Client: How does a small binder grip a mostly helical surface where acidic and basic side chains crowd around a few nonpolar ones? That is the problem on this hemerythrin from an unclassified Hyphomonas.

The target sequence is: MPSIYETLKKDHDSHRDLLAQLAETEGDSSKRRKLWKEFYYDVGGHAAAEEETFYAPLMKGEEGQPKGRHSVAEHKELDDIIQELNEMDMSSPGWLTRFKTLRHDYEHHIDEEETEIFPVAKDVIGPDKDGSIGEAFLERKQREMKLVDQKAEEALEE

The starting minibinder is: SLDELIEYFKYDLSSLVELFKDIKDEITSPKELYYFLEFFIYIYDRIVERFRRRLKREIRRERRR

Consultant: It has to cover nonpolar surface without burying unpaired charges. All structures and binding effects here are inferred by computation, not observed in experiments. The starting design, our first baseline, has no reliable placement on the target.

Client: What does R46H do, in the binder's second helix?

Consultant: It is computed to be unfavorable. Histidine is shorter than arginine and mostly uncharged, but neither version docks convincingly, so contacts cannot explain the loss.

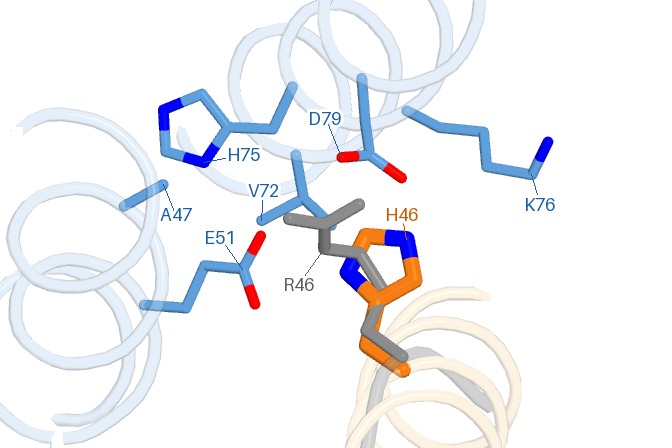
R46H, with the old side chain gray, the new one orange, and target residues including Glu51, His75 and Asp79 blue. Throughout, dashed lines are the polar contacts of just the one model drawn; the text follows the consensus of the predictions, so the two can differ.

Client: And D12N, in the first helix?

Consultant: Predicted binding is essentially unchanged. The new amide hydrogen-bonds to target Arg140, where the start has no dependable contacts, but that brings no clear advantage. The baseline stays.

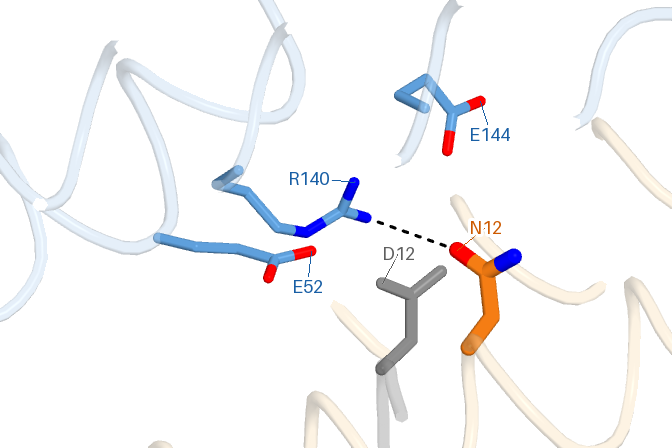
D12N beside target Glu52, Arg140 and Glu144.

Client: What about F39L, in the second helix?

Consultant: This mutant comes out ahead in the prediction and becomes the baseline. The binder now has a defined position, with its Leu39 nestled among target Leu58, Met59, Gln65, Gly68 and Arg69. Leucine probably fits a hollow too tight for a rigid phenyl ring.

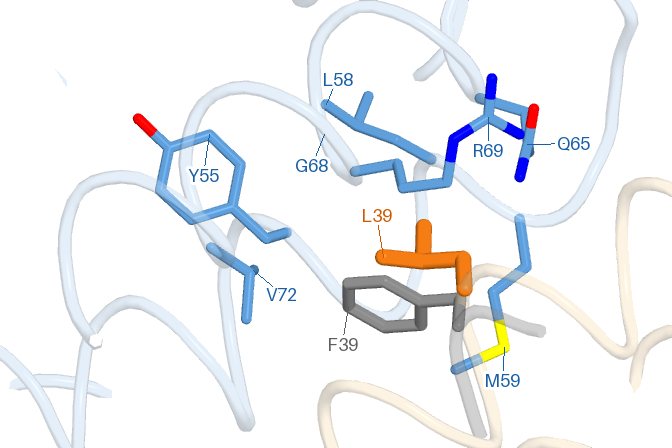
F39L among target Leu58, Met59, Gln65, Gly68 and Arg69.

Client: How does K31E/Y42E fare, on the same helix?

Consultant: The calculation finds little difference, so neither edit is kept. Binder Lys31 only grazes target Glu62, and its replacement finds no lasting partner. Binder Tyr42 lies against target Arg69, Val72 and Ala73, while glutamate retains just Val72. The ring seems dispensable, at least in this pairing.

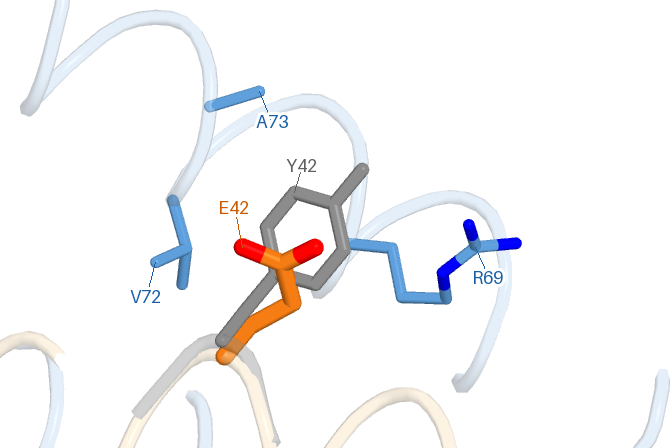
Y42E with target Arg69, Val72 and Ala73.

Client: And Y8F/F40R, one edit on each helix?

Consultant: Predicted binding is sharply reduced, and the docking becomes uncertain. In the baseline, binder Tyr8 rests on target Arg143 and Leu147, and binder Phe40 on target Met59. Losing a hydroxyl or putting a charge against methionine could each hurt, but their effects cannot be separated.

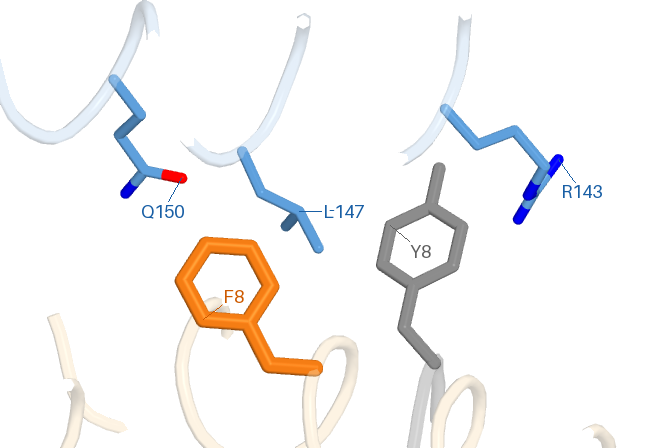
Y8F near target Arg143, Leu147 and Gln150.

Client: What happens with L39I?

Consultant: It is strongly disfavored by the calculation. Leucine's fit between target Met59 and Arg69 gives way to no settled arrangement. Isoleucine is the same size but branches nearer the backbone; since phenylalanine also does poorly, this spot appears to select for shape as well as hydrophobicity.

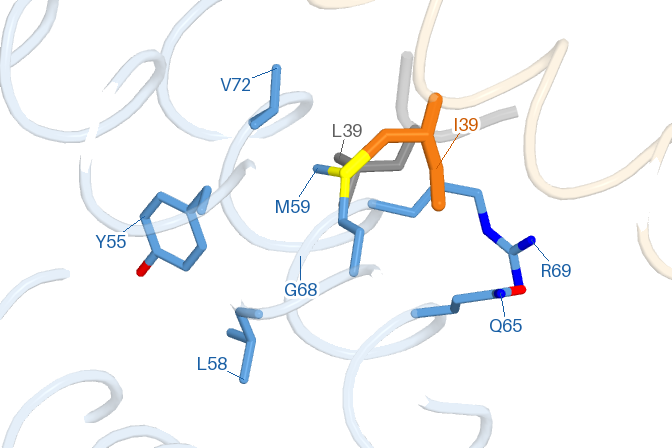
L39I among target Leu58, Met59, Gly68 and Arg69.

Client: And F40Y?

Consultant: It comes out behind in the prediction. Either ring touches target Met59, so the contacts offer no explanation. The added hydroxyl may lose water without gaining a partner. The binder keeps Phe40.

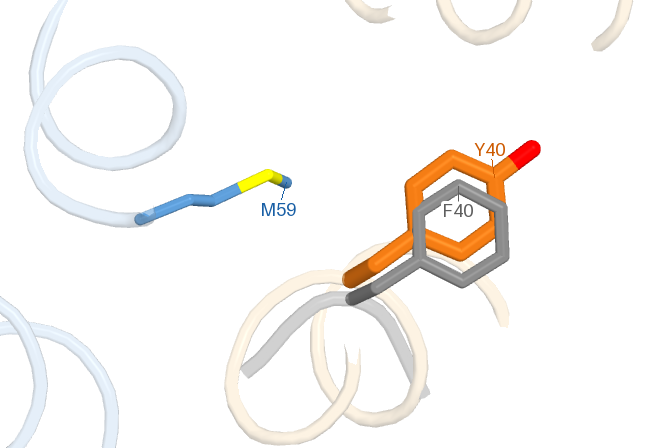
F40Y next to target Met59.

Client: What does Y11E do, in the first helix?

Consultant: It is computed to be about neutral and is not adopted. Tyrosine leans on target Arg143, whereas glutamate forms a salt bridge with it, apparently an even trade.

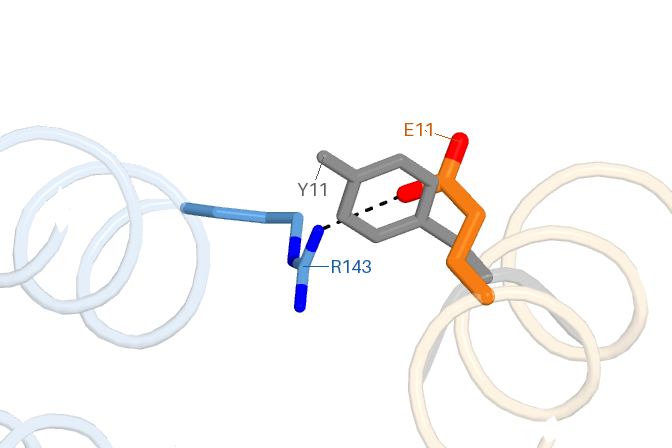
Y11E next to target Arg143.

Client: How about R50N, in the second helix?

Consultant: That is computed to be highly unfavorable. Binder Arg50 lies over target Ala48 and pairs with target Glu51. Asparagine lacks both the reach and the charge, which may be why the mutant has no clear binding mode.

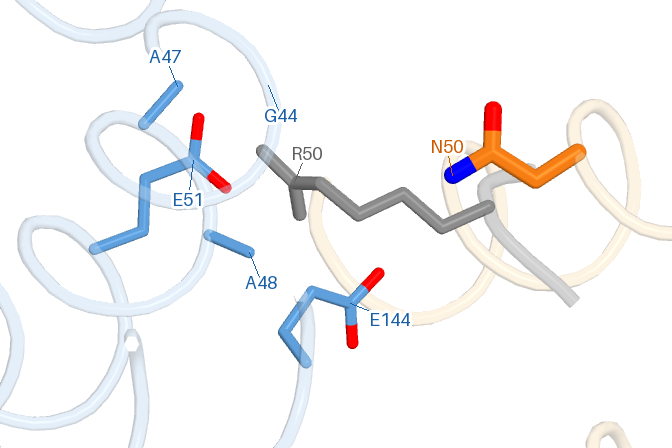
R50N near target Ala47, Ala48 and Glu51.

Client: And Y42F?

Consultant: It falls far behind in the prediction. Tyrosine covers target Arg69, Val72 and Ala73, but with phenylalanine the binder cannot be placed reliably. Since glutamate is tolerated here alongside K31E, a polar tip may matter more than the ring, though the contacts show no partner for the hydroxyl.

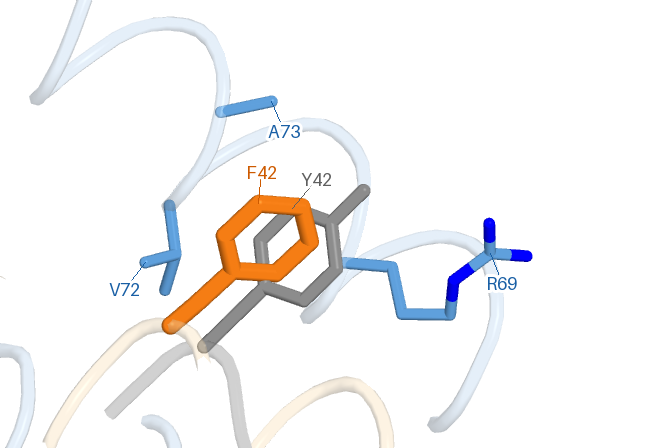
Y42F with target Arg69, Val72 and Ala73.

Client: What about R50K?

Consultant: Predicted binding is greatly reduced, so the binder keeps Arg50. Lysine preserves the charge, yet no dependable contacts replace those with target Ala48 and Glu51. Taken with asparagine, this suggests a need for arginine's length or its flat, hydrogen-bonding guanidinium group.

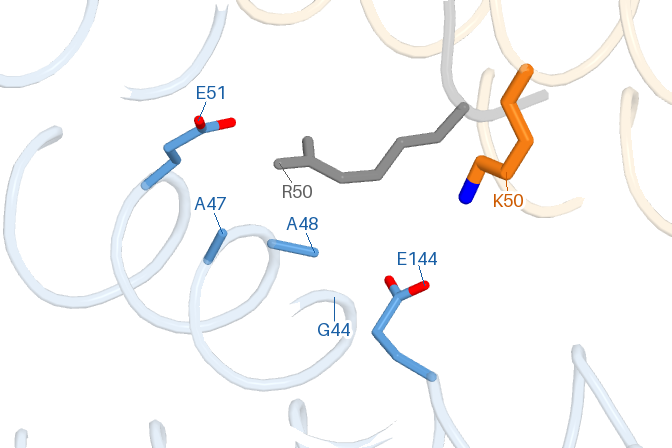
R50K near target Ala47, Ala48 and Glu51.

Client: How does D12Y fare?

Consultant: It comes out roughly level in the prediction, and the baseline stands. Binder Asp12 forms salt bridges with target Arg140 and Arg143 but sits near acidic target Glu52. Tyrosine simply rests against Arg140, and binder Arg54 no longer crowds that positive residue. Lost attraction and relieved repulsion may cancel.

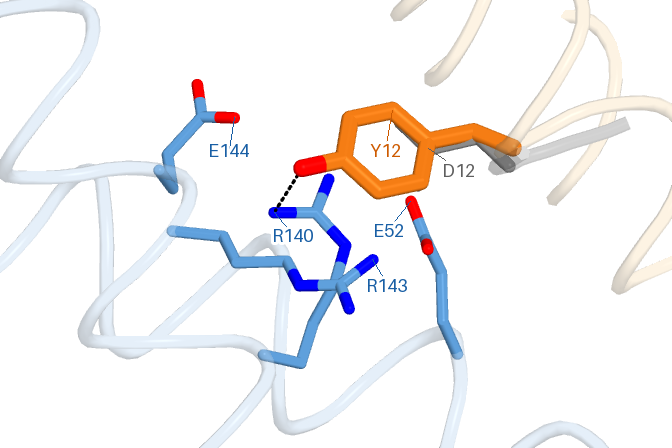
D12Y beside target Glu52, Arg140, Arg143 and Glu144.

Client: And D12S/Y35G?

Consultant: The pair is favored by the calculation, and both edits enter the baseline. Binder Ser12 gives up aspartate's salt bridges but hydrogen-bonds to target Glu52, which aspartate presumably repels. In the second helix, binder Tyr35 contacts target Glu62 and Gln65, with a backbone hydrogen bond to the latter; glycine only brushes target Gln65 and Arg69.

Elsewhere, binder Tyr8 gains contact with target Arg140 and a hydrogen bond to target Glu144. Binder Leu39 loses target Gln65, and binder Arg54 parts from target Arg140. The binder may be settling differently, and neither edit can take the credit alone.

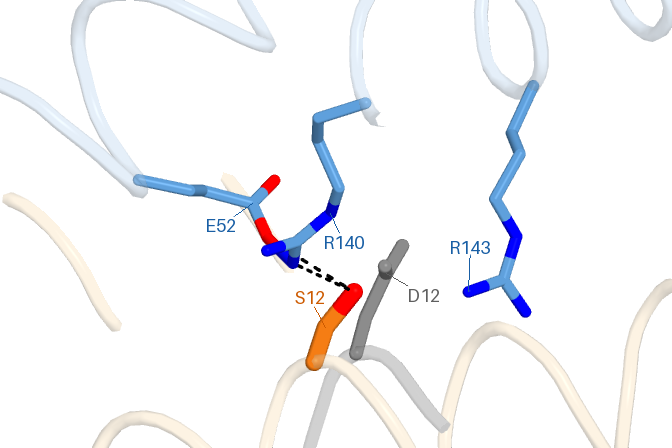
D12S beside target Glu52, Arg140 and Arg143.

Client: What does R64H do, near the binder's C-terminus?

Consultant: Predicted binding hardly changes, so arginine stays. It touches target Glu157, while histidine skims target Glu158. This meeting of chain ends probably contributes little.

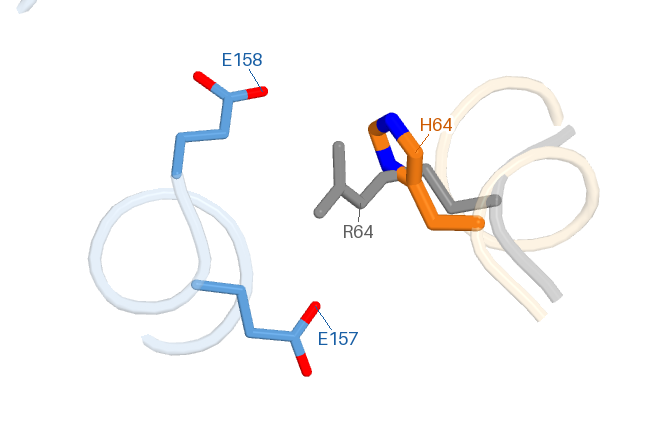
R64H with target Glu157 and Glu158.

Client: And Y8N?

Consultant: Predicted binding is improved, making this the baseline. Asparagine keeps tyrosine's hydrogen bonds to target Arg140 and Glu144 and its contact with Leu147, while shedding the ring's packing against target Arg140, Arg143 and Glu144. Binder Arg57 gains a hydrogen bond to target Gln83, and binder Ile47 and Arg50 lose contact with target Glu52. A compact amide may suit this charged patch by supplying the same bonds with less bulk.

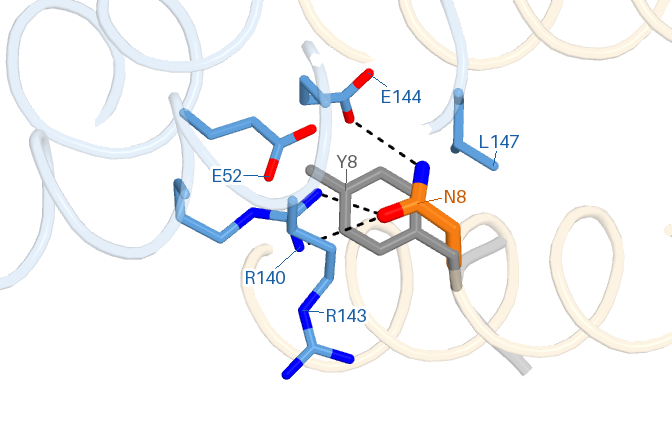
Y8N among target Arg140, Arg143, Glu144 and Leu147.

Client: What about S12E/E38F?

Consultant: The calculation shows no real preference, and neither edit is carried forward. Binder Glu12 replaces serine's hydrogen bonds to target Glu52 and Arg140 with a salt bridge to Arg140, but lies near the target's acidic Glu52 and Glu144. Binder Phe38 still touches target Arg69, without glutamate's salt bridge. Binder Ser29 gains a hydrogen bond to target Glu62, which binder Glu32 also approaches despite its like charge, and binder Asn8 loses its bond to target Glu144. The gains and costs seem to balance.

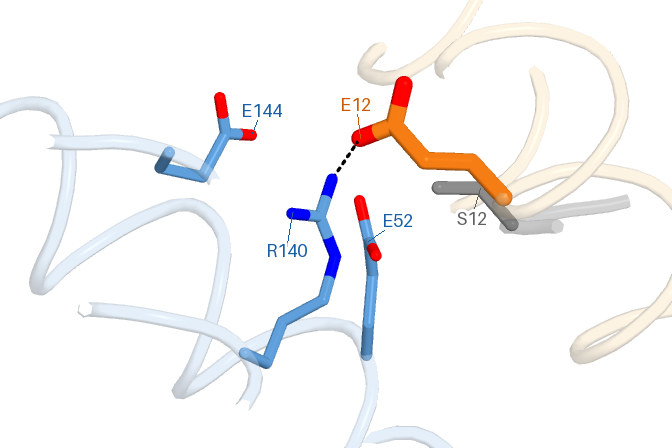
S12E beside target Glu52, Arg140 and Glu144.

Client: And F36R, in the second helix?

Consultant: It is computed to be favorable and joins the baseline. Phenylalanine contacts only target Met59. Arginine keeps that contact, extends along target Gly61 and Gln65, hydrogen-bonds to the Met59 backbone and forms a salt bridge with target Glu62. Its hydrocarbon stem plausibly stands in for the ring while its tip finds polar partners. Binder Phe20, Leu39 and Ile43 also gain contacts with target Met59, Gln65 and Val72, respectively.

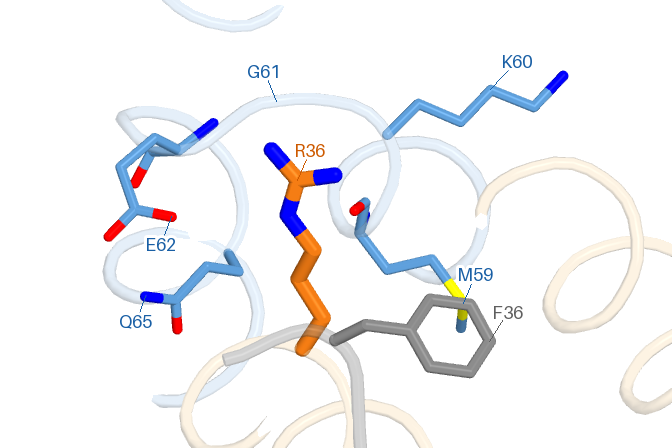
F36R with target Met59, Gly61, Glu62 and Gln65.

Client: Which design is best overall?

Consultant: The one carrying Y8N/D12S/Y35G/F36R/F39L. It comes out far ahead of the start in the prediction, with a confidently modelled interface.

Its sequence is: SLDELIENFKYSLSSLVELFKDIKDEITSPKELYGRLELFIYIYDRIVERFRRRLKREIRRERRR

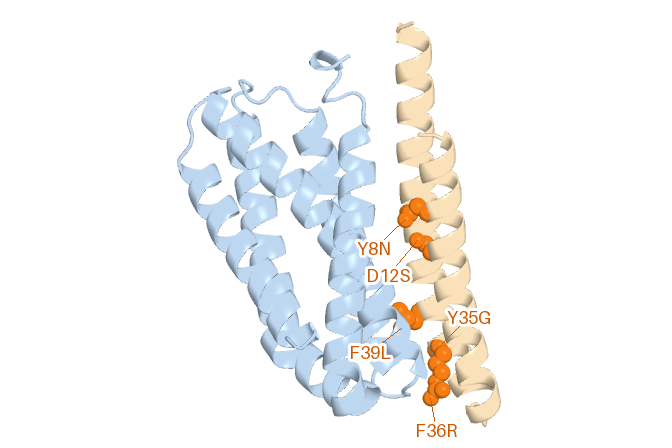
The whole final complex, with the target pale blue, the binder pale orange and side chains that differ from the start as orange spheres.

Client: So what does this target want from a binder?

Consultant: The predictions favor a closely fitted nonpolar center. Leucine at binder position 39 sits between target Met59 and Arg69. Binder Phe20, Ile23 and Phe40 gather around target Met59, and binder Ile43 covers target Tyr55, Ala56 and Val72.

Around that center, they favor arginines reaching the target's acids: binder Arg36 to Glu62, binder Arg50 to Glu51, and binder Arg46 to Glu51 and Asp79. Binder Tyr42 covers target Arg69 and Val72 and seems to need a polar tip. Facing target Arg140 and Glu144, asparagine is preferred to tyrosine at binder position 8. Serine suits position 12, though its benefit is never separated from Y35G and several other side chains are tolerated there. Binder positions 11 and 64 also look permissive.

The predictions argue against phenylalanine or isoleucine at binder position 39, tyrosine at 40, phenylalanine at 42, histidine at 46, asparagine or lysine at 50, and the Y8F/F40R pair. Several of those edits look conservative, but on this surface the calculation favors matching shape and hydrogen-bonding groups as well as charge and hydrophobicity.